The starting antibody Fv bound, in its modelled pose, mainly through its heavy chain to a putative signal transducing protein from Sphingobacterium. All structures and outcomes described here come from computation, and no affinity was measured.

Target: MENNWVKIATYTNELTSELAKVLLEQHGIVVVLLNKQDSSFKFGKIELLVQEGDAKNAQEIINEQNEKGIDEN

Starting design: VH: QVQLVQSGAEVKKPGSSVKVSCKASGGTGTNPLVSWVRQAPGQGLEWMGWILPLAGRRNYAQKFQGRVIITADESSNTAYMELNSLKSEDTAVYYCAKRVLNLPIDDDDANAEYREIWGQGTMVTVSS VL: DIVLTQTPLSLPVSLGDQASISCRSSQSLLRSNGTNSLHWYLQKPGQSPKLLIYKASNRNSGVPDRFSGSGSGTDFTLKISRVEAEDLGVYFCSQTDDDHIMTFGAGTKLELK

Co-folded model of the target and the binder:
Amino acid sequence: MENNWVKIATYTNELTSELAKVLLEQHGIVVVLLNKQDSSFKFGKIELLVQEGDAKNAQEIINEQNEKGIDEN
Amino acid sequence: QVQLVQSGAEVKKPGSSVKVSCKASGGTGTNPLVSWVRQAPGQGLEWMGWILPLAGRRNYAQKFQGRVIITADESSNTAYMELNSLKSEDTAVYYCAKRVLNLPIDDDDANAEYREIWGQGTMVTVSS
Amino acid sequence: DIVLTQTPLSLPVSLGDQASISCRSSQSLLRSNGTNSLHWYLQKPGQSPKLLIYKASNRNSGVPDRFSGSGSGTDFTLKISRVEAEDLGVYFCSQTDDDHIMTFGAGTKLELK
Repeated sequence: MENNWVKIATYTNELTSELAKVLLEQHGIVVVLLNKQDSSFKFGKIELLVQEGDAKNAQEIINEQNEKGIDEN
Repeated sequence: QVQLVQSGAEVKKPGSSVKVSCKASGGTGTNPLVSWVRQAPGQGLEWMGWILPLAGRRNYAQKFQGRVIITADESSNTAYMELNSLKSEDTAVYYCAKRVLNLPIDDDDANAEYREIWGQGTMVTVSS
Repeated sequence: DIVLTQTPLSLPVSLGDQASISCRSSQSLLRSNGTNSLHWYLQKPGQSPKLLIYKASNRNSGVPDRFSGSGSGTDFTLKISRVEAEDLGVYFCSQTDDDHIMTFGAGTKLELK
């Protein structure tokens, strides 16, 4: 059976992509980061991929993190 | 309303170390980027470093590399900054600041709120 | 290394005056996502810095609308339309880069004549 990897986010910052990956992994989601940046000039994007069956849940987790206020858990 | 509460003022001798704590005093916190910034008397603000506990990542200003250790205890929602080999020029107020980092989908964070709060500061005096 | 140069360093005013504070960066602060990572803080005596303006022009929650920020790239301005006593103190511009390193201007002291 083929598992489709789908892109759910694109980042230009390596640290941000790592934070997103760790957040999703804490929720049991397998994450792949594809760094498509040019190594000399840092053009391009870092793509965050998850398996298709996890895509909706992964997007919800990221959106909830982005909606938290500084005084929320 | 959440506030960051830092440990109390300290008087230290040259060559010793200090460890300052920074804890959320109410409400619930987030797992933000925690930055440490200091201000010598009558001087401006100087960034020392940060920790991102969720990612297990740290970054120190080159000036403090080898002397500063920034840590966090997520279970107690407390960050720490330790400065070793103290000198008189390390006399300053030390601040922590927490900022929630945005995780944009498709780079769509141009209007994202910059969510940041500061602790009250900790005076560290280094004198012989 | 990014250097932020604030002018003036001291700004004497009367209450009700308009005040204008400049921050110039040695490098462009316009990020790849189209925002400028330049922020303004007010520090009153004995207090921690308080965020006023983020990303050049956005007022932080609870900041009165008499404060406005503008500019892009290397040149930025903070304006106070009518100075009140609570506005007195030292104003800092600050930048955060993609590695979240913070750099601060030397400050502008807003004080009564």

Residues are numbered sequentially along each chain rather than by an antibody scheme; H: and L: mark the heavy and light chains, and target residues have no prefix. CDR-H2 covered one target helix, with H:W50, H:L52 and H:L54 on a hydrophobic face formed by L15, L19, V22 and L23, and H:R57 paired with E18. CDR-H3 reached from that helix to a second helix (Q59 to K68) and a strand (I8 to Y11), while H:V100 and H:I117 met I70 in the C-terminal loop. The light chain added a backbone hydrogen bond from L:D98 to N13. Each trial was compared with the baseline, the best design up to that point.

Trial 1, H:L101P + H:N102W + H:L103P + H:I105G, was predicted to be strongly deleterious. The variant could not be placed reliably on the target. H:L101 and H:L103 had both rested on L19, and H:I105 on A9, Q59 and I62. Losing these side chains while two prolines constrained the backbone probably disrupted CDR-H3, although no single swap could be blamed.

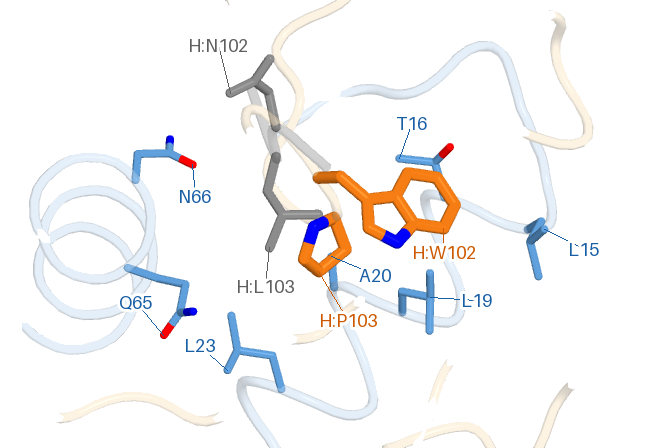
H:L103P and H:N102W near L19, A20, Q65 and N66, with old side chains in gray, new ones in orange and target residues in blue. Throughout, dashed lines are the polar contacts of just the one model drawn; the discussion ignores those that don't recur across predictions.

In trial 2, H:L54I + H:L103V + H:I105A + H:D106P was also predicted to be strongly deleterious, again leaving the pose uncertain. H:L54 had covered L19, V22 and L23, whereas H:D106 had only grazed the strand. Reshaping H:L54 while shortening H:L103 and H:I105 may have loosened three hydrophobic anchors at once.

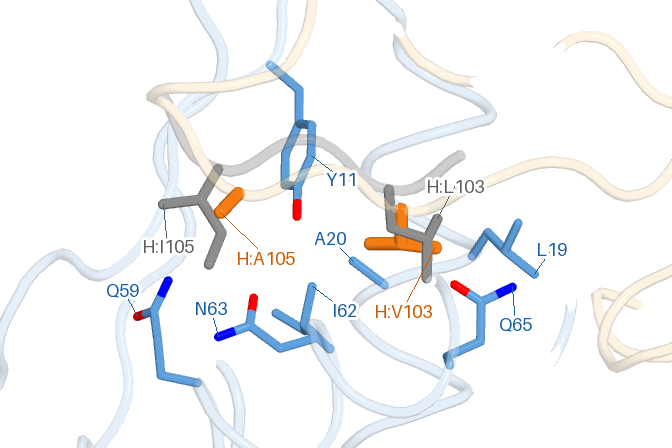
H:L103V and H:I105A beside L19, A20, Q59 and I62.

Trial 3 combined H:G29D + H:R57H + H:L103V + H:P104S and was predicted to be deleterious. H:H57 still touched L15 but lost the salt bridge to E18, as expected of a shorter, mostly uncharged side chain. H:V103 kept the leucine's contacts, and H:S104 hydrogen-bonded through its backbone without packing on Y11 as proline had. H:D29 found no stable partner, and H:L52 came away from L15 and L19.

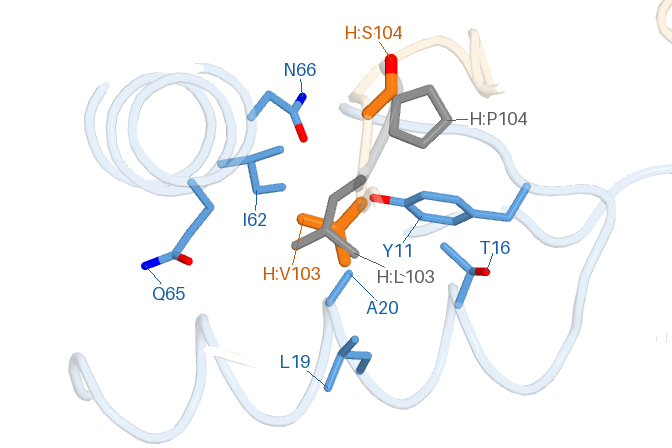
H:L103V and H:P104S with Y11, L19, A20 and N66.

The swaps of trial 4, H:V100Q + H:P104G + H:D107E + L:D97N, were together predicted to be deleterious. H:Q100 traded packing on I70 for hydrogen bonds to the backbone of N66 and G69. H:G104 had no side chain to lay against Y11, and H:E107 lost both the backbone pairing with T10 and the salt bridge to K45. Light-chain position 97 remained outside the interface. New polar contacts elsewhere apparently did not make up for the losses.

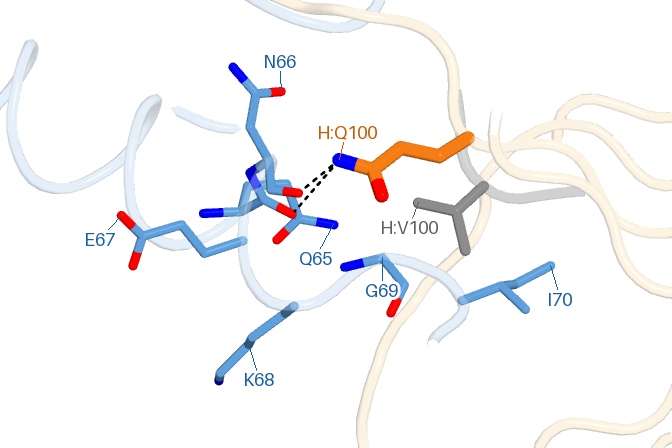
H:V100Q near N66, G69 and I70.

For trial 5, H:R115N + L:H100Y, the predicted effect was deleterious. H:R115 had hydrogen-bonded to the backbone of N66 and K68 at the end of the second helix, where exposed carbonyls typically suit a guanidinium group. The shorter asparagine only brushed G69 and I70. L:Y100 gained packing on L15 and a hydrogen bond to T16, but CDR-H2 lost contacts with L15 and L23.

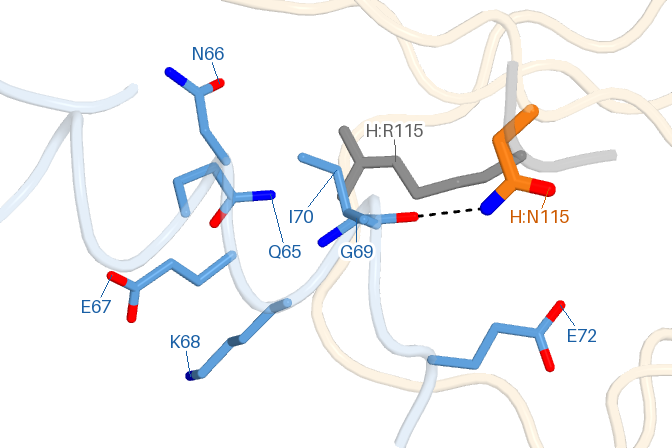
H:R115N beside N66, K68, G69 and I70.

Trial 6 introduced H:L52M + H:N102K + H:R115K + L:D98F, a set predicted to be strongly deleterious. H:M52 kept L15 but lost L19. H:K115 turned to I70 and formed a salt bridge with E72, giving up the arginine's backbone hydrogen bonds, which suggested that charge alone did not reproduce its role. H:K102 gained contact with N66, and L:F98 retained the backbone bond to N13.

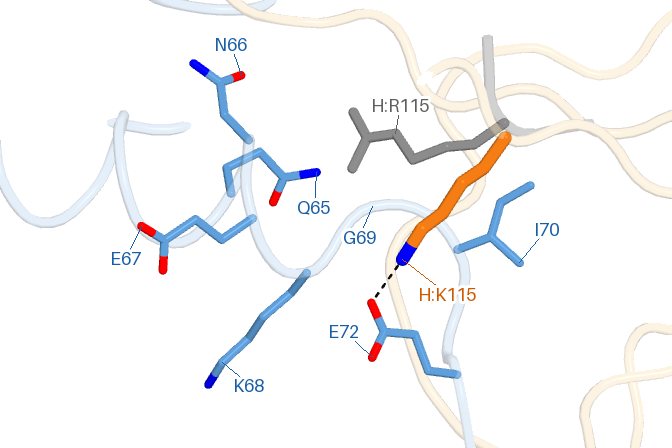
H:R115K with N66, K68, I70 and E72.

The single swap H:I105Y in trial 7 was predicted to be deleterious. Tyrosine kept Q59 and I62 and added hydrogen bonds to Q59 and N63, but lost the isoleucine's packing on A9. The site between strand and helix therefore seemed to suit a compact aliphatic group better than a long aromatic one, despite the extra bonds.

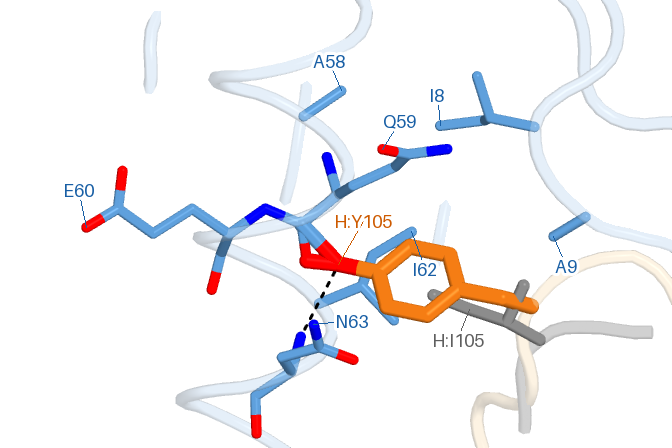
H:I105Y among A9, Q59, I62 and N63.

With H:L52R + H:I105R, trial 8 was predicted to be strongly deleterious, and no dependable pose emerged. Both original side chains had lain against nonpolar surfaces, H:L52 on L15 and L19, and H:I105 on A9 and I62. Burying a charge at either site was probably costly.

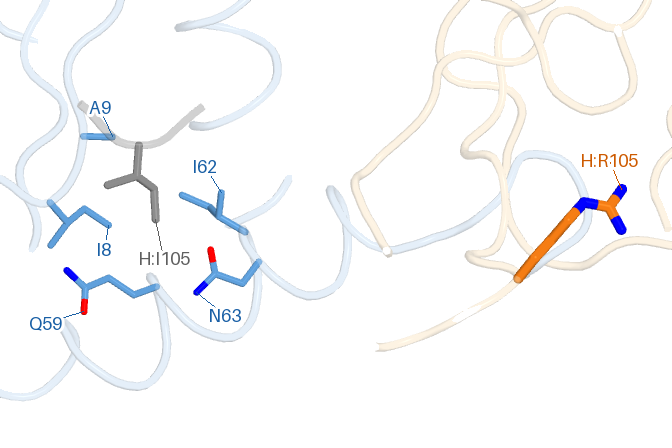
H:I105R, laid onto the earlier design's pose, near A9, Q59 and I62.

Trial 9 tested H:P104E alone, and it was predicted to be deleterious. Proline had packed on Y11 and hydrogen-bonded to it through the backbone; glutamate made only glancing contact with T10, Y11 and N66. H:I105 gained a backbone bond with T10, but the proline's ring, and perhaps its rigidity, appeared to matter more.

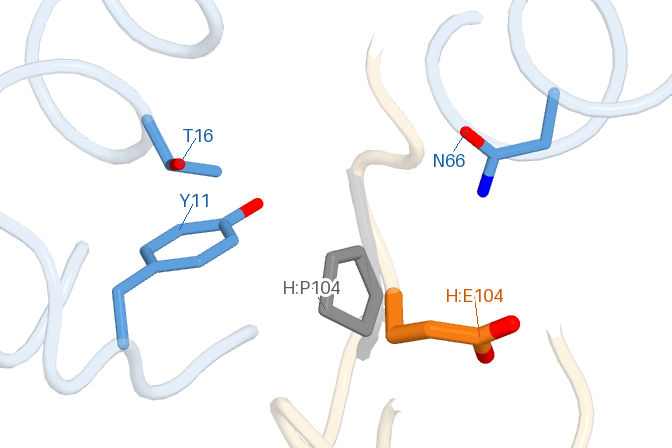
H:P104E next to Y11, T16 and N66.

In trial 10, H:L103F + H:I105V + H:D106G + H:R115N was predicted to have a strongly deleterious effect. H:F103 kept the leucine's contacts and extended to Y11, T16 and L23. However, H:V105 no longer reached A9, H:N115 again lacked the bonds to the helix end, and H:G106 may have made the loop more flexible. The phenylalanine's own effect could not be separated from these changes.

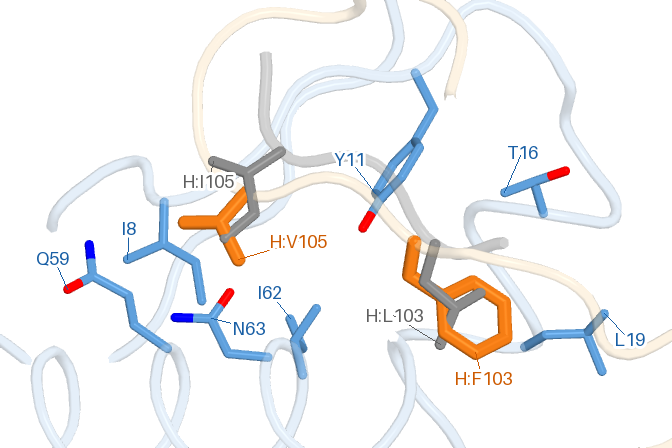
H:L103F and H:I105V with Y11, L19, Q59 and I62.

Trial 11, H:T28N + H:I105A, was predicted to be deleterious. Position 28 of CDR-H1 was peripheral with either residue. H:A105 formed a backbone bond with T10 but lost the packing on A9, Q59 and I62, making the underfilled site the likelier cause.

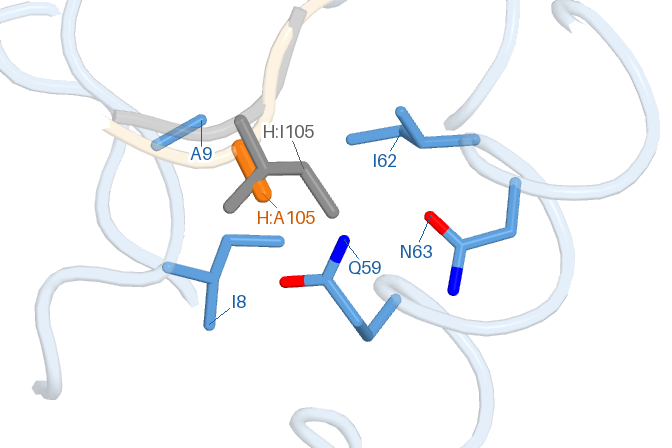
H:I105A beside A9, Q59 and I62.

Trial 12 brought together H:N31T + H:P32Y + H:A55V + H:N102Y and was predicted to be beneficial, so it became the baseline. H:A55 had scarcely reached L19, whereas valine packed on E18, L19 and V22, extending CDR-H2's cover of the hydrophobic helix face. H:T31 gained a hydrogen bond and packing with Q65, and H:Y102 settled against N66. H:Y32 made no stable contact, and H:L101 lost L19. Filling out lightly engaged positions plausibly helped, though the credit belonged to the set.

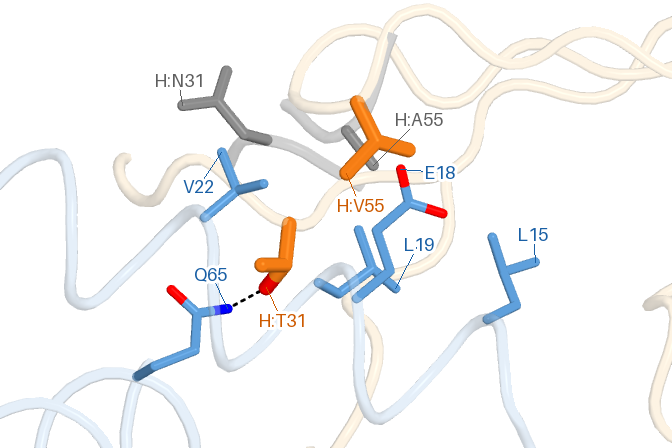
H:A55V and H:N31T near E18, L19, V22 and Q65.

In trial 13, H:Y102N + L:D98G was predicted to be neutral and was not kept. Restoring asparagine removed the packing on N66, while L:G98 preserved the bond to N13, which required only backbone. With other contacts shifting in both directions, the result suggested that H:Y102 was not essential to the preceding gain.

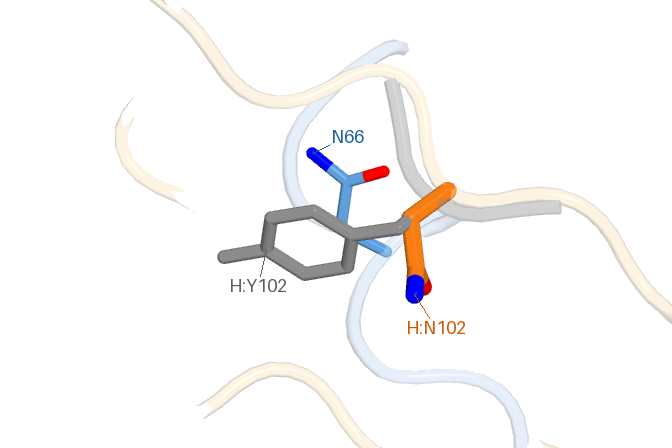
H:Y102N beside N66.

The pair in trial 14, H:I105L + L:R31K, was predicted to be beneficial and was carried forward. In the baseline, H:I105 had packed on A9 and I62; leucine packed on Q59 and I62, so contact with A9 was evidently not required. H:P104 regained its packing on Y11, although H:D106 lost its hydrogen bonds to T10. Neither residue at light-chain position 31 made steady target contact, so a better fit of leucine was the likelier explanation, though it was not tested alone.

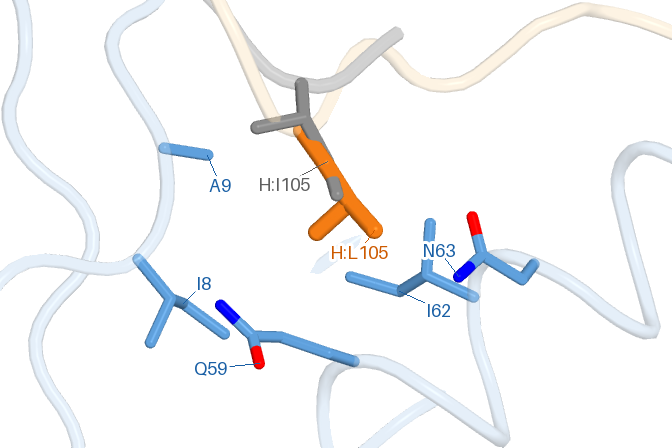
H:I105L among A9, Q59 and I62.

Trial 15, H:R115H + H:I117F + L:D98E + L:H100R, was predicted to be deleterious. H:H115 stayed on I70 but lost the bonds to the N66 and K68 backbone. H:F117 no longer met I70, and H:V2 and H:V100 also left it. Both light-chain positions remained marginal, pointing to a weaker hold on the helix end and following loop.

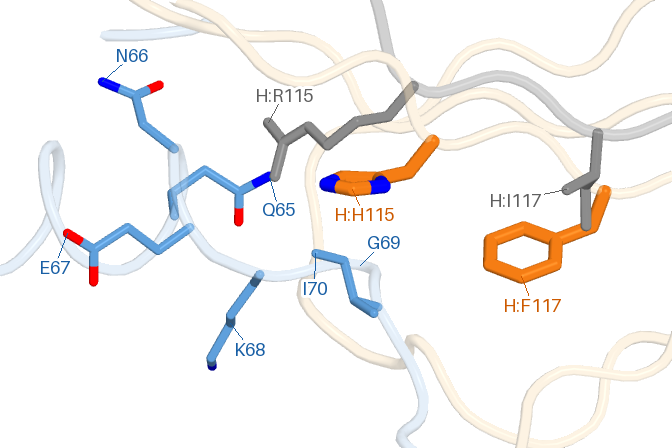
H:R115H and H:I117F with N66, K68 and I70.

For H:Y102H + H:P104S in trial 16, the prediction was again deleterious. H:H102 kept the packing on N66 and added a hydrogen bond. H:S104 retained the backbone bond to Y11 but not the packing, a loss shared by every replacement modelled at that position and the more probable cause.

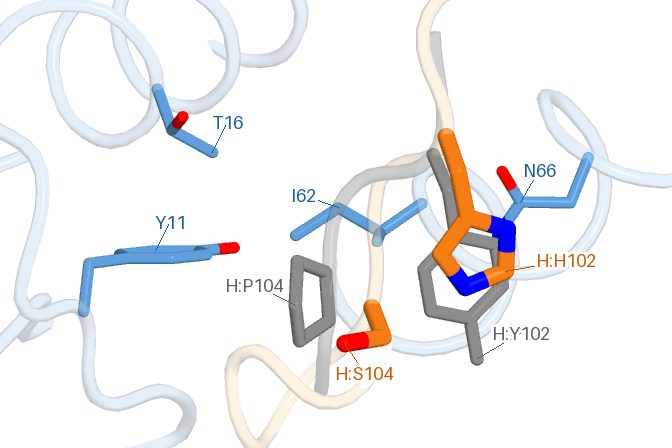
H:P104S and H:Y102H near Y11 and N66.

In trial 17, H:V100Q on its own was predicted to be beneficial and was adopted. Glutamine packed on I70 as valine had, and H:K98 joined it there, but the contacts explained little beyond that. The same swap had been part of the deleterious set in trial 4, where the accompanying swaps or the different baseline may have masked its value.

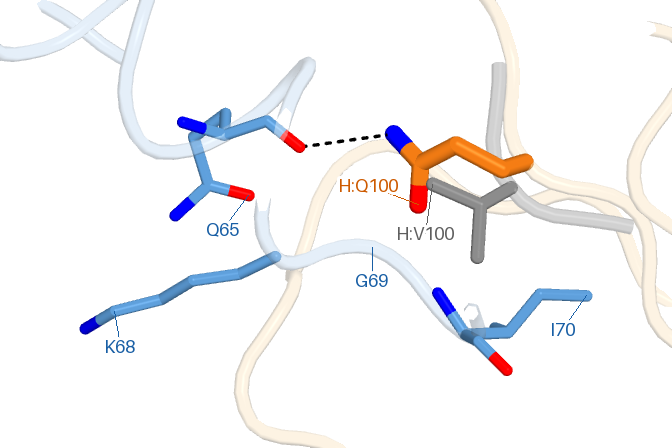
H:V100Q beside K68, G69 and I70.

The best design overall carried H:N31T + H:P32Y + H:A55V + H:V100Q + H:N102Y + H:I105L + L:R31K. It was predicted to be far better than the start, with a confidently modelled interface.

Final design: VH: QVQLVQSGAEVKKPGSSVKVSCKASGGTGTTYLVSWVRQAPGQGLEWMGWILPLVGRRNYAQKFQGRVIITADESSNTAYMELNSLKSEDTAVYYCAKRQLYLPLDDDDANAEYREIWGQGTMVTVSS VL: DIVLTQTPLSLPVSLGDQASISCRSSQSLLKSNGTNSLHWYLQKPGQSPKLLIYKASNRNSGVPDRFSGSGSGTDFTLKISRVEAEDLGVYFCSQTDDDHIMTFGAGTKLELK

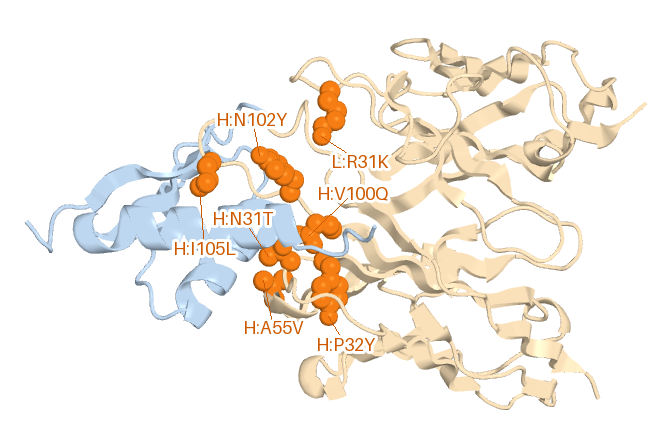
The final complex, with the target in pale blue, the binder in pale orange and side chains that differ from the start as orange spheres.

Overall, the predictions favored hydrophobic cover of the L15, L19, V22 and L23 face by H:W50, H:L52, H:L54 and H:V55, with H:R57 pairing with E18 at its edge. In CDR-H3 they favored leucines at H:101 and H:103 against L19 and A20, proline at H:104 against Y11, and a medium-sized aliphatic residue at H:105 against Q59 and I62, with leucine in the best design. The end of the second helix appeared to want the backbone hydrogen bonds of arginine at H:115, while I70 was enclosed by H:Y32, H:K98, H:Q100 and H:I117. H:102 and L:98 seemed more tolerant. The predictions disfavored replacing H:P104 or putting tyrosine at H:105 and, on evidence from combined swaps, replacing H:R115, shrinking the hydrophobic anchors, charging them or adding prolines to CDR-H3. Extra hydrogen bonds generally did not compensate for lost packing.